Mutational analysis of a nanobody against a DUF1659 domain-containing protein

The target is a DUF1659 domain-containing protein from Lactobacillus, and the chain used here may be one domain of it. Target sequence: MKTNLVEQSVKFGFSGAKYKDNLKERTFKNLKLDADAQKVAQVGRALSTLQKDDGLQSAMLIQHHELELDANE

The site combines a helical face with a neighboring strand and loops. The helix contributes K39, Q42, V43, A46, L47, T49 and L50; K24, R26, T27 and F28 lie in strands; and K29 to K32, A35, Q51 and K52 lie in loops. The surface is therefore a nonpolar patch (F28, V43, A46, L47, L50) bordered by many basic side chains.

The binder is a nanobody, a single antibody domain that binds mainly through three loops, CDR1 to CDR3. Its residues are numbered sequentially along the chain. Starting binder sequence: QVQLVQSGGGLVQAGGSLRLSCAASVRISSILVMGWYRQAPGKQRELVADIEDGGSTGYADSGKGRFTISRDNAKNTVYLQMNRLKPEDTAVYYCHALWASGNLLSAWGQGTQVTVSS

Predicted structure:
């Protein structure tokens, strides 16, 4: 059965003492489908450096695949 | 050589409103995040608000409920509506954009002074 990636998003966890429980989660939707995990991590790190005391604690890549039902009949 | 052109800002009395604009002067194939940061005298630059191209927004606590970020994707422009301004909002406001054109690229606007008098 073939699958097609049709959507991806990322949930970043940014660390910082100013946040409740030292963590601020943010979801970025509609990532380009050719963005791989290394590029996604680079974006998260870039965003974290824009405020001196922030760090990047986590990044979760969330992918939606459409199943190709007719191909396996 | 990508430039972010800021407009808006200036002097306003406490309780007043201002709207900041920031537009890319060159077409960008993809803008991942645009946002506003501010730096007051003697303080570190801090995030005010940002918005990613899927529409998700983030706000710092200092302006939450008073500031609204929005964008026009067709024009690569982000806006910051600032209401109920306080003297503590006095700072230089900078626009920032993060985008991809092969590589991950970053740019800052020139900065604009916002001064809130009592």
């Amino acid at each position: 059965m073939k699958t097609n990636l049709v959507e991806q998003s990322v949930k970043f966890g940014f660390s910082g003492a100013k946040y409740k429980d030292n963590l601020k989660e943010r979801t970025f939707k509609n990532l380009k489908l050719d963005a791989d995990a290394q590029k996604v991590a680079q974006v998260g790190r870039a965003l974290s450096t824009l405020q001196k005391d922030d760090g990047l604690q986590s990044a979760m890549l969330i992918q939606h695949h459409e199943l190709e039902l007719d191909a396996n009949e | 050589q990508v430039q972010l052109v800021q407009s808006g800002g200036g002097l306003v009395q406490a309780g007043g409103s201002l709207r900041l604009s920031c537009a890319a002067s060159v077409r960008i194939s993809s803008i991942l995040v645009m946002g506003w940061y501010r730096q007051a005298p003697g303080k570190q630059r801090e995030l005010v608000a940002d918005i990613e191209d899927g529409g998700s927004t983030g706000y710092a606590d200092s302006g939450k409920g008073r500031f609204t970020i929005s964008r026009d994707n067709a024009k690569n422009t982000v806006y910051l509506q600032m209401n109920r301004l306080k003297p503590e909002d006095t700072a230089v406001y900078y626009c920032h954009a993060l985008w991809a054109s092969g590589n991950l690229l970053s740019a800052w606007g020139q900065g604009t002074q916002v001064t809130v008098s009592s």

In the starting model, V33 (CDR1) packs on F28 and L47 of the target, and L98 and L104 (CDR3) cover A46, L47, Q42 and V43. In CDR2, D50 forms a salt bridge with R26, while E52 packs on F28 and hydrogen-bonds to the backbone of K29. Framework residues Y37, Q44, L47 and W108, with H96 of CDR3, meet the target around L50 to K52.

Structures and outcomes alike are computational estimates; no binding has been measured. Each round mutates the template, meaning the best design so far.

1. The first round combines S29W/E52W/G54Y/L104S. In the template, S29 lightly touches K32, E52 packs on F28 and bonds to the backbone of K29, G54 brushes K29 and N30, and L104 packs on Q42 and V43. The combination is predicted to be damaging, and the template is kept. The variant has no reliably modelled placement, so its new contacts cannot be read. One plausible factor is that L104S puts a small polar side chain against nonpolar V43, but the four mutations cannot be separated.

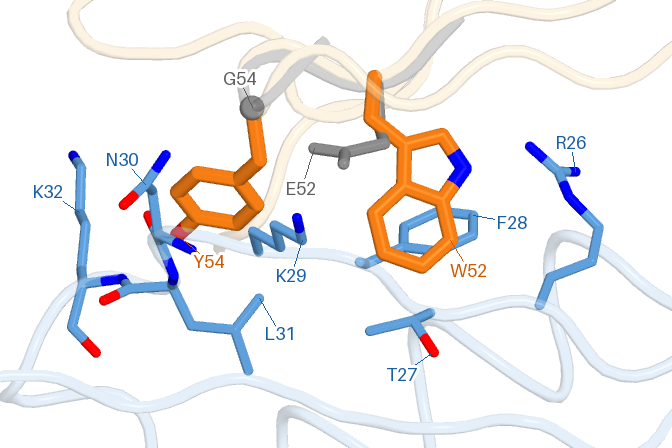
E52W and G54Y, with the variant laid onto the earlier design's pose, near target residues R26, T27, F28, K29, N30, L31 and K32; old side chains are gray, new ones orange and target residues blue. Dashes in these pictures mark polar contacts in a single prediction; the text goes by what most predictions agree on, which may be fewer bonds.

2. V33I enlarges a CDR1 side chain that packs on F28 and L47 of the target. This mutation, too, is predicted to be damaging, and V33 stays. The model again gives no dependable pose for the variant. Isoleucine is as nonpolar as valine but larger, so limited space at this position is a reasonable inference.

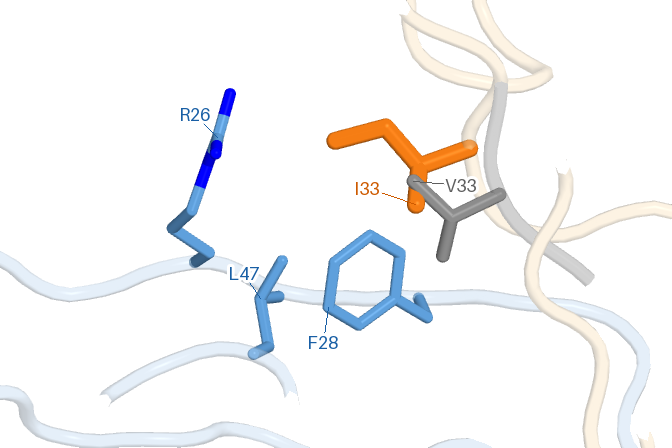
V33I in CDR1, with target residues R26, F28 and L47.

3. A100L replaces a small CDR3 residue that has no steady contact with the target. The prediction is that the mutation is advantageous, and L100 enters the template. The new side chain itself only grazes K39. Elsewhere, the side chain of R45 now hydrogen-bonds to the backbone of L50, and that of S56 to the backbone of K29. The gain may come from these indirect changes more than from leucine's own contact.

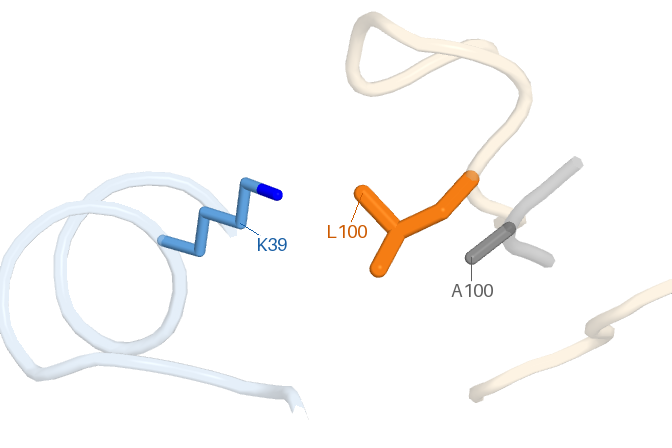
A100L in CDR3, with target residue K39.

4. G102Y places a large aromatic side chain at a CDR3 glycine that makes no steady target contact. On this template it is predicted to be damaging, so G102 is retained. Y102 finds no steady contact either. D53 gains a salt bridge with K32, while E52 loses its hydrogen bond to the backbone of K29. This exchange does not clearly account for the result.

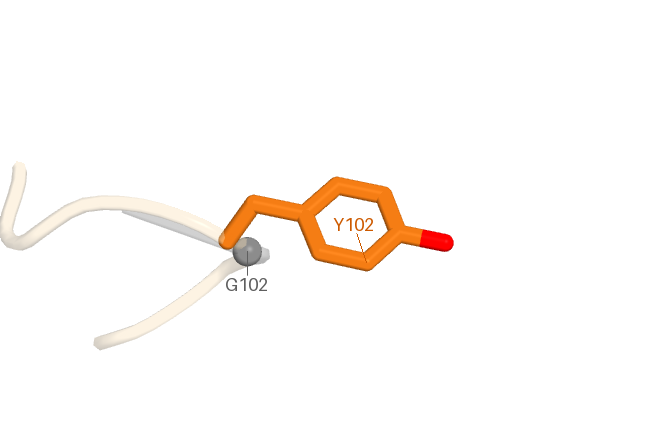
G102Y in CDR3, with the old binder laid onto the new pose; no target residue is close enough to be drawn.

5. S29Y/L104Y changes CDR1 and CDR3 together. The backbone of S29 hydrogen-bonds to K32, and the side chain of L104 packs on Q42 and V43. The pair is predicted to be severely damaging, and neither mutation is kept. With no trustworthy pose for the variant, its contacts remain unknown. Tyrosine is bulkier and more polar than leucine, which may suit the surface around V43 poorly, though S29Y could equally be responsible.

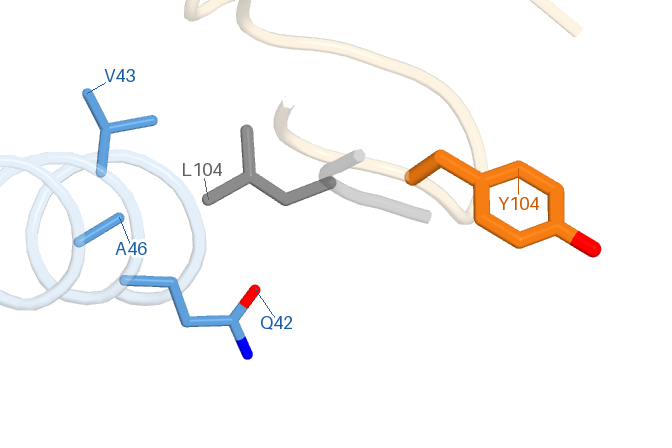
L104Y in CDR3, with target residues Q42, V43 and A46.

6. L98F introduces an aromatic ring where a CDR3 leucine packs on V43, A46 and L47. A large loss is predicted: the mutation is strongly damaging, and L98 remains. No placement of the variant can be relied on. Because phenylalanine is also nonpolar, its size and shape are likelier causes than its polarity.

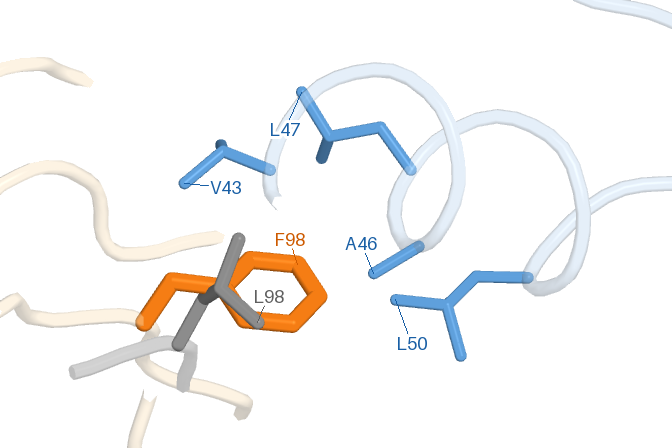
L98F in CDR3, with target residues V43, A46, L47 and L50.

7. L98W tests a still larger aromatic side chain at the same position, against the same three target residues. It is likewise predicted to be highly damaging, and the template does not change. The modelled pose is again too uncertain to interpret. Together with the previous round, this suggests that the pocket around L98 does not readily admit bulky rings.

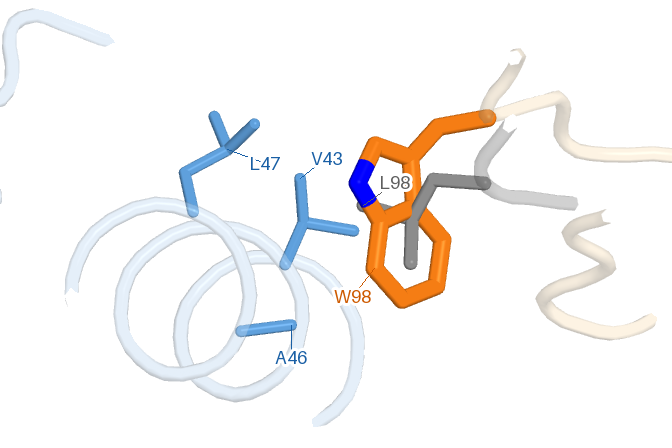
L98W in CDR3, with target residues V43, A46 and L47.

8. G54P stiffens CDR2 at a glycine that lightly touches K29 and N30. Proline here is predicted to be damaging, and G54 is kept. Yet P54 packs on N30, and D53 gains a salt bridge with K32. The visible contacts thus fail to explain the loss; proline's restriction of the backbone is one possible cause.

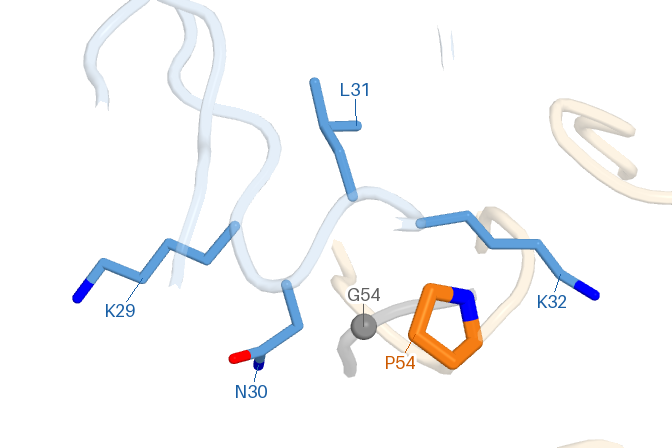
G54P in CDR2, with target residues K29, N30, L31 and K32.

9. G58D adds a negative charge at the end of CDR2, where glycine only skims R26. The mutation is predicted to be advantageous and joins the template. D58 forms a salt bridge with K24 and packs on K24 and R26. The side chain of S56 now hydrogen-bonds to R26 and to the backbone of T27, no longer to that of K29. An acidic side chain facing basic residues is the likely source of the gain.

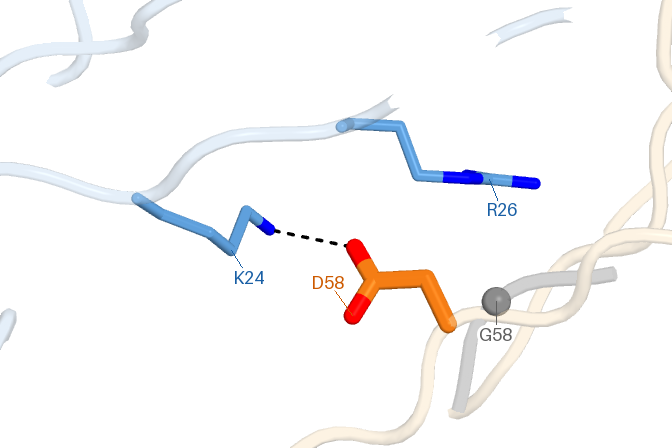
G58D in CDR2, with target residues K24 and R26.

10. L104F returns to the CDR3 leucine that packs on Q42 and V43. Its predicted effect is damaging, and L104 stays. F104 packs on V43 and A46 instead, and L32 gains packing on F28. Against this, E52 loses its hydrogen bond to the backbone of K29, and S56 loses its side-chain bonds to R26 and the backbone of T27. The larger ring may be accommodated only at the expense of these polar contacts.

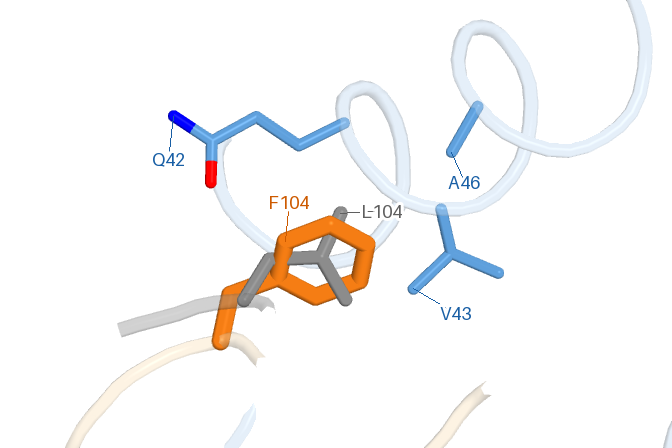
L104F in CDR3, with target residues Q42, V43 and A46.

11. V33A shortens the CDR1 side chain, which in the current template packs on F28. Strong damage is predicted, and V33 is retained. A33 still reaches F28, but D58 no longer packs on K24, nor L98 on V43. Alanine offers less nonpolar surface than valine, which probably weakens the packing here.

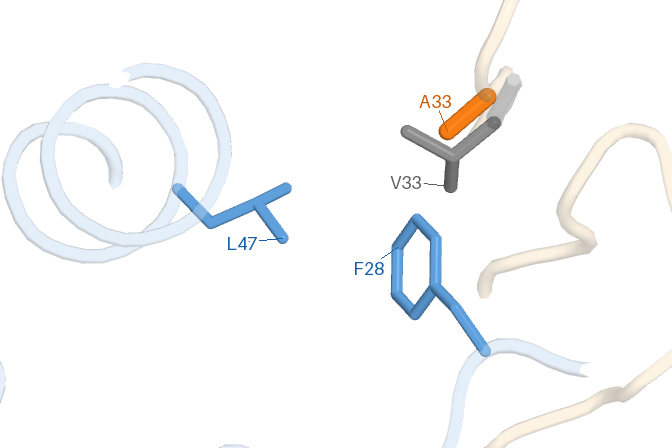
V33A in CDR1, with target residues F28 and L47.

12. D50A/D53Y alters two acidic CDR2 residues: D50 holds a salt bridge with R26, and D53 lightly touches N30. The pair is predicted to be severely damaging, so both aspartates stay. A50 has no steady contact, Y53 packs on K32, and the pose shifts. S56 loses its bonds to R26 and the backbone of T27, bonding instead to the backbone of K29, while the binder's L47 packs on R26. Loss of the D50 charge opposite R26 is a likely contributor, although D53Y is not tested apart from it.

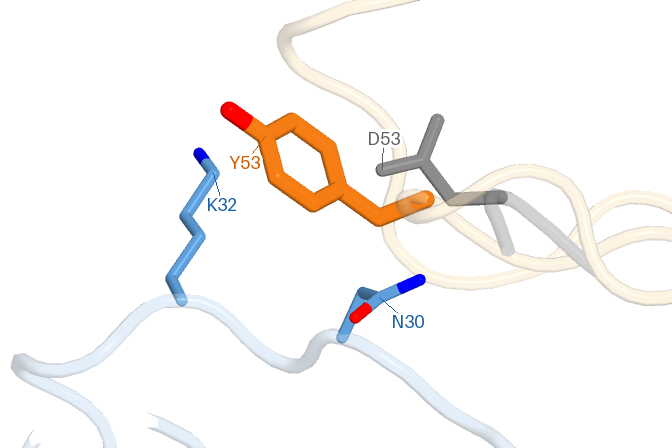
D53Y in CDR2, with target residues N30 and K32.

13. L32V/E52P/G102Y/N103D spans all three loops. L32 brushes F28 and V43; E52 packs on F28 and bonds to the backbone of K29; G102 grazes K39; and N103 has no steady contact. Together the four are predicted to be advantageous, and all enter the template. V32 packs on F28 and L31, P52 keeps the packing on F28, Y102 still only grazes K39, and D103 forms a salt bridge with K39. G54 gains a backbone-to-backbone hydrogen bond with K29, and L100 packs on V43. S56 loses its side-chain bonds to R26 and the backbone of T27, and D58 its packing on K24. The new charge pair with K39 may help, but no single mutation can be credited.

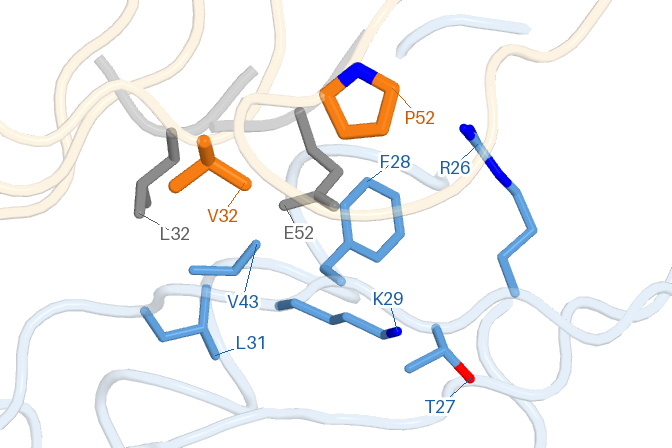
E52P and L32V, with target residues R26, T27, F28, K29, L31 and V43.

14. D58E lengthens the acidic side chain that forms salt bridges with K24 and R26 and packs on R26. The mutation is predicted to be tolerated, with an outcome about equal to the template's, and D58 is kept. E58 retains the salt bridge with K24 and the packing on R26, but not the salt bridge with R26. Preserving the negative charge probably explains the small effect.

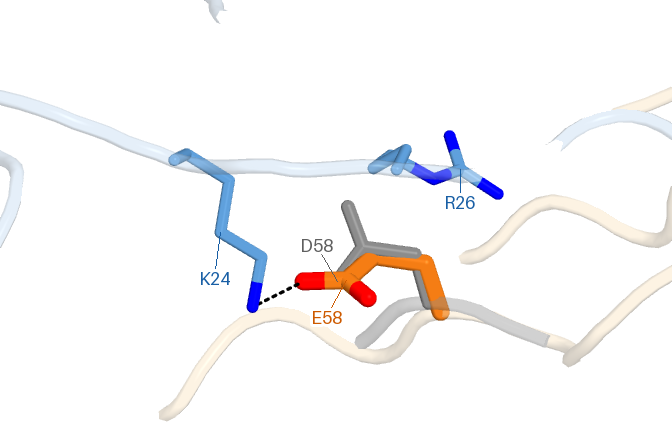
D58E in CDR2, with target residues K24 and R26.

15. G55F puts a large ring at a CDR2 glycine that lightly touches T27 and K29. It is predicted to be highly damaging, and G55 remains. F55 makes no steady contact. V32 loses its packing on L31, V33 its packing on F28, and G54 its backbone bond with K29. The ring is probably too bulky for this close approach.

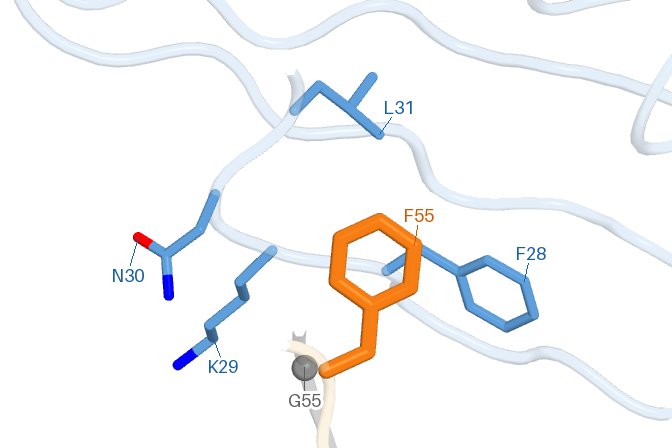
G55F in CDR2, with the old binder laid onto the new pose and target residues F28, K29, N30 and L31.

16. D50H/D53E revisits the D50 salt bridge with R26 and the light contact between D53 and N30. Once more a strongly damaging effect is predicted, and neither mutation is adopted. H50 packs on the target's L47 and E53 on K32, while L98 gains packing on L50. However, the binder's L47 loses its backbone bond to Q51, G54 its backbone bond with K29, and V32 its packing on L31. R45 also packs against K52, bringing like charges close together. Removing the acidic partner of R26 is again a plausible cause, though the two mutations are not separated.

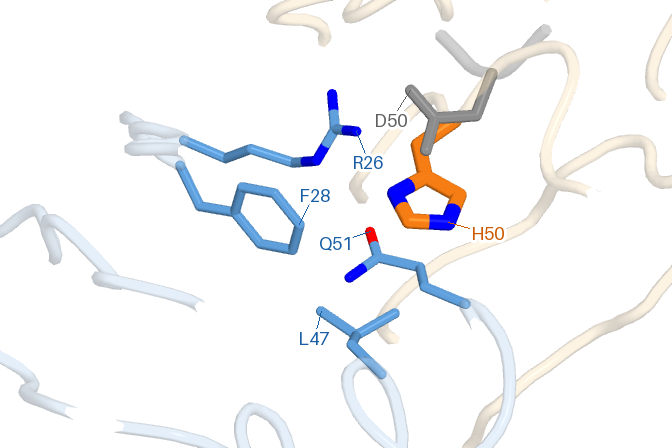
D50H in CDR2, with target residues R26, F28, L47 and Q51.

17. L104M/L105G changes neighboring CDR3 residues: L104 packs on Q42 and V43, whereas L105 has no steady target contact. The pair is predicted to be advantageous, and both mutations are adopted. M104 packs on Q42, V43 and A46, while L98 packs on V43 rather than A46. Methionine's long, nonpolar side chain may suit this patch, but the contribution of L105G is not isolated.

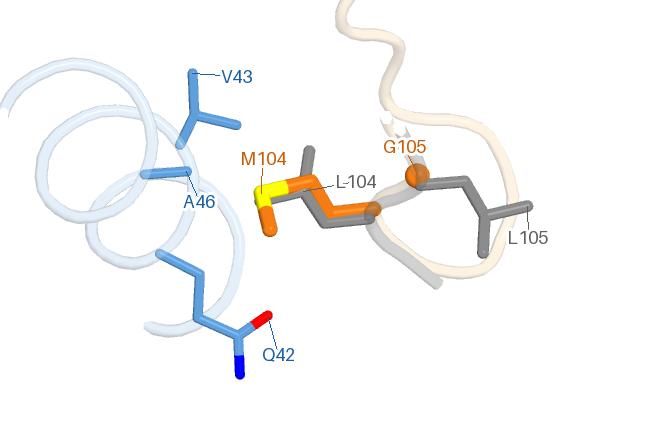
L104M and L105G in CDR3, with target residues Q42, V43 and A46.

The last template is the best design overall, and its predicted improvement over the starting binder is large. It carries L32V, E52P, G58D, A100L, G102Y, N103D, L104M and L105G, and its interface is modelled with confidence. Final binder sequence: QVQLVQSGGGLVQAGGSLRLSCAASVRISSIVVMGWYRQAPGKQRELVADIPDGGSTDYADSGKGRFTISRDNAKNTVYLQMNRLKPEDTAVYYCHALWLSYDMGSAWGQGTQVTVSS

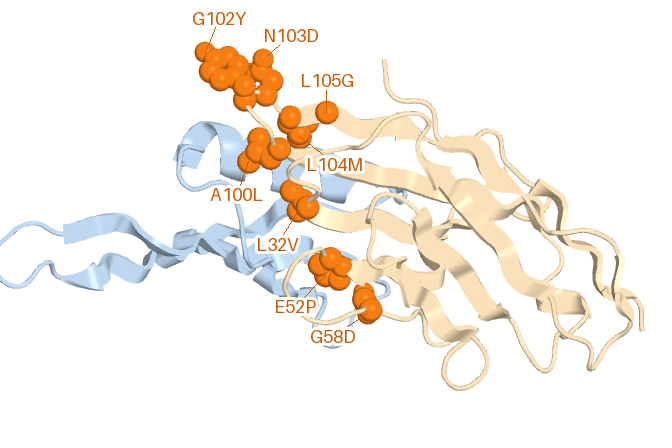
The whole final complex, with the target in pale blue, the binder in pale orange and the side chains that differ from the start as orange spheres.

For this target, the predictions favor nonpolar CDR side chains of limited size against the helical patch and F28, with acidic side chains facing the basic rim. At position 33, valine is preferred to both the smaller alanine and the larger isoleucine. At 98, leucine is preferred to phenylalanine or tryptophan, over V43 and L47. Position 104 favors a flexible nonpolar side chain: leucine serves, and methionine does well alongside L105G, whereas phenylalanine is unfavorable alone, and serine and tyrosine appear only in unfavorable combinations.

Charge matters in CDR2. D58 faces K24 and R26, and glutamate is an acceptable substitute. D50 is best kept opposite R26, since both combinations that remove it are predicted to be severely damaging, although D53 changes each time. D103 pairs with K39, but its benefit is known only within a group. The glycines at 54 and 55 are best left alone: proline at 54 and phenylalanine at 55 are each unfavorable. Y102 shows that context counts, being damaging alone on an early template yet part of a later favorable combination.

Framework residues Y37, Q44, R45, L47 and W108, with H96, support the contact around L50 to K52; none was varied, so keeping them is a precaution rather than a tested rule. Above all, the predictions advise against bulky rings in tight places and against giving up acidic partners of the target's basic residues. A new contact alone is no assurance of a better design.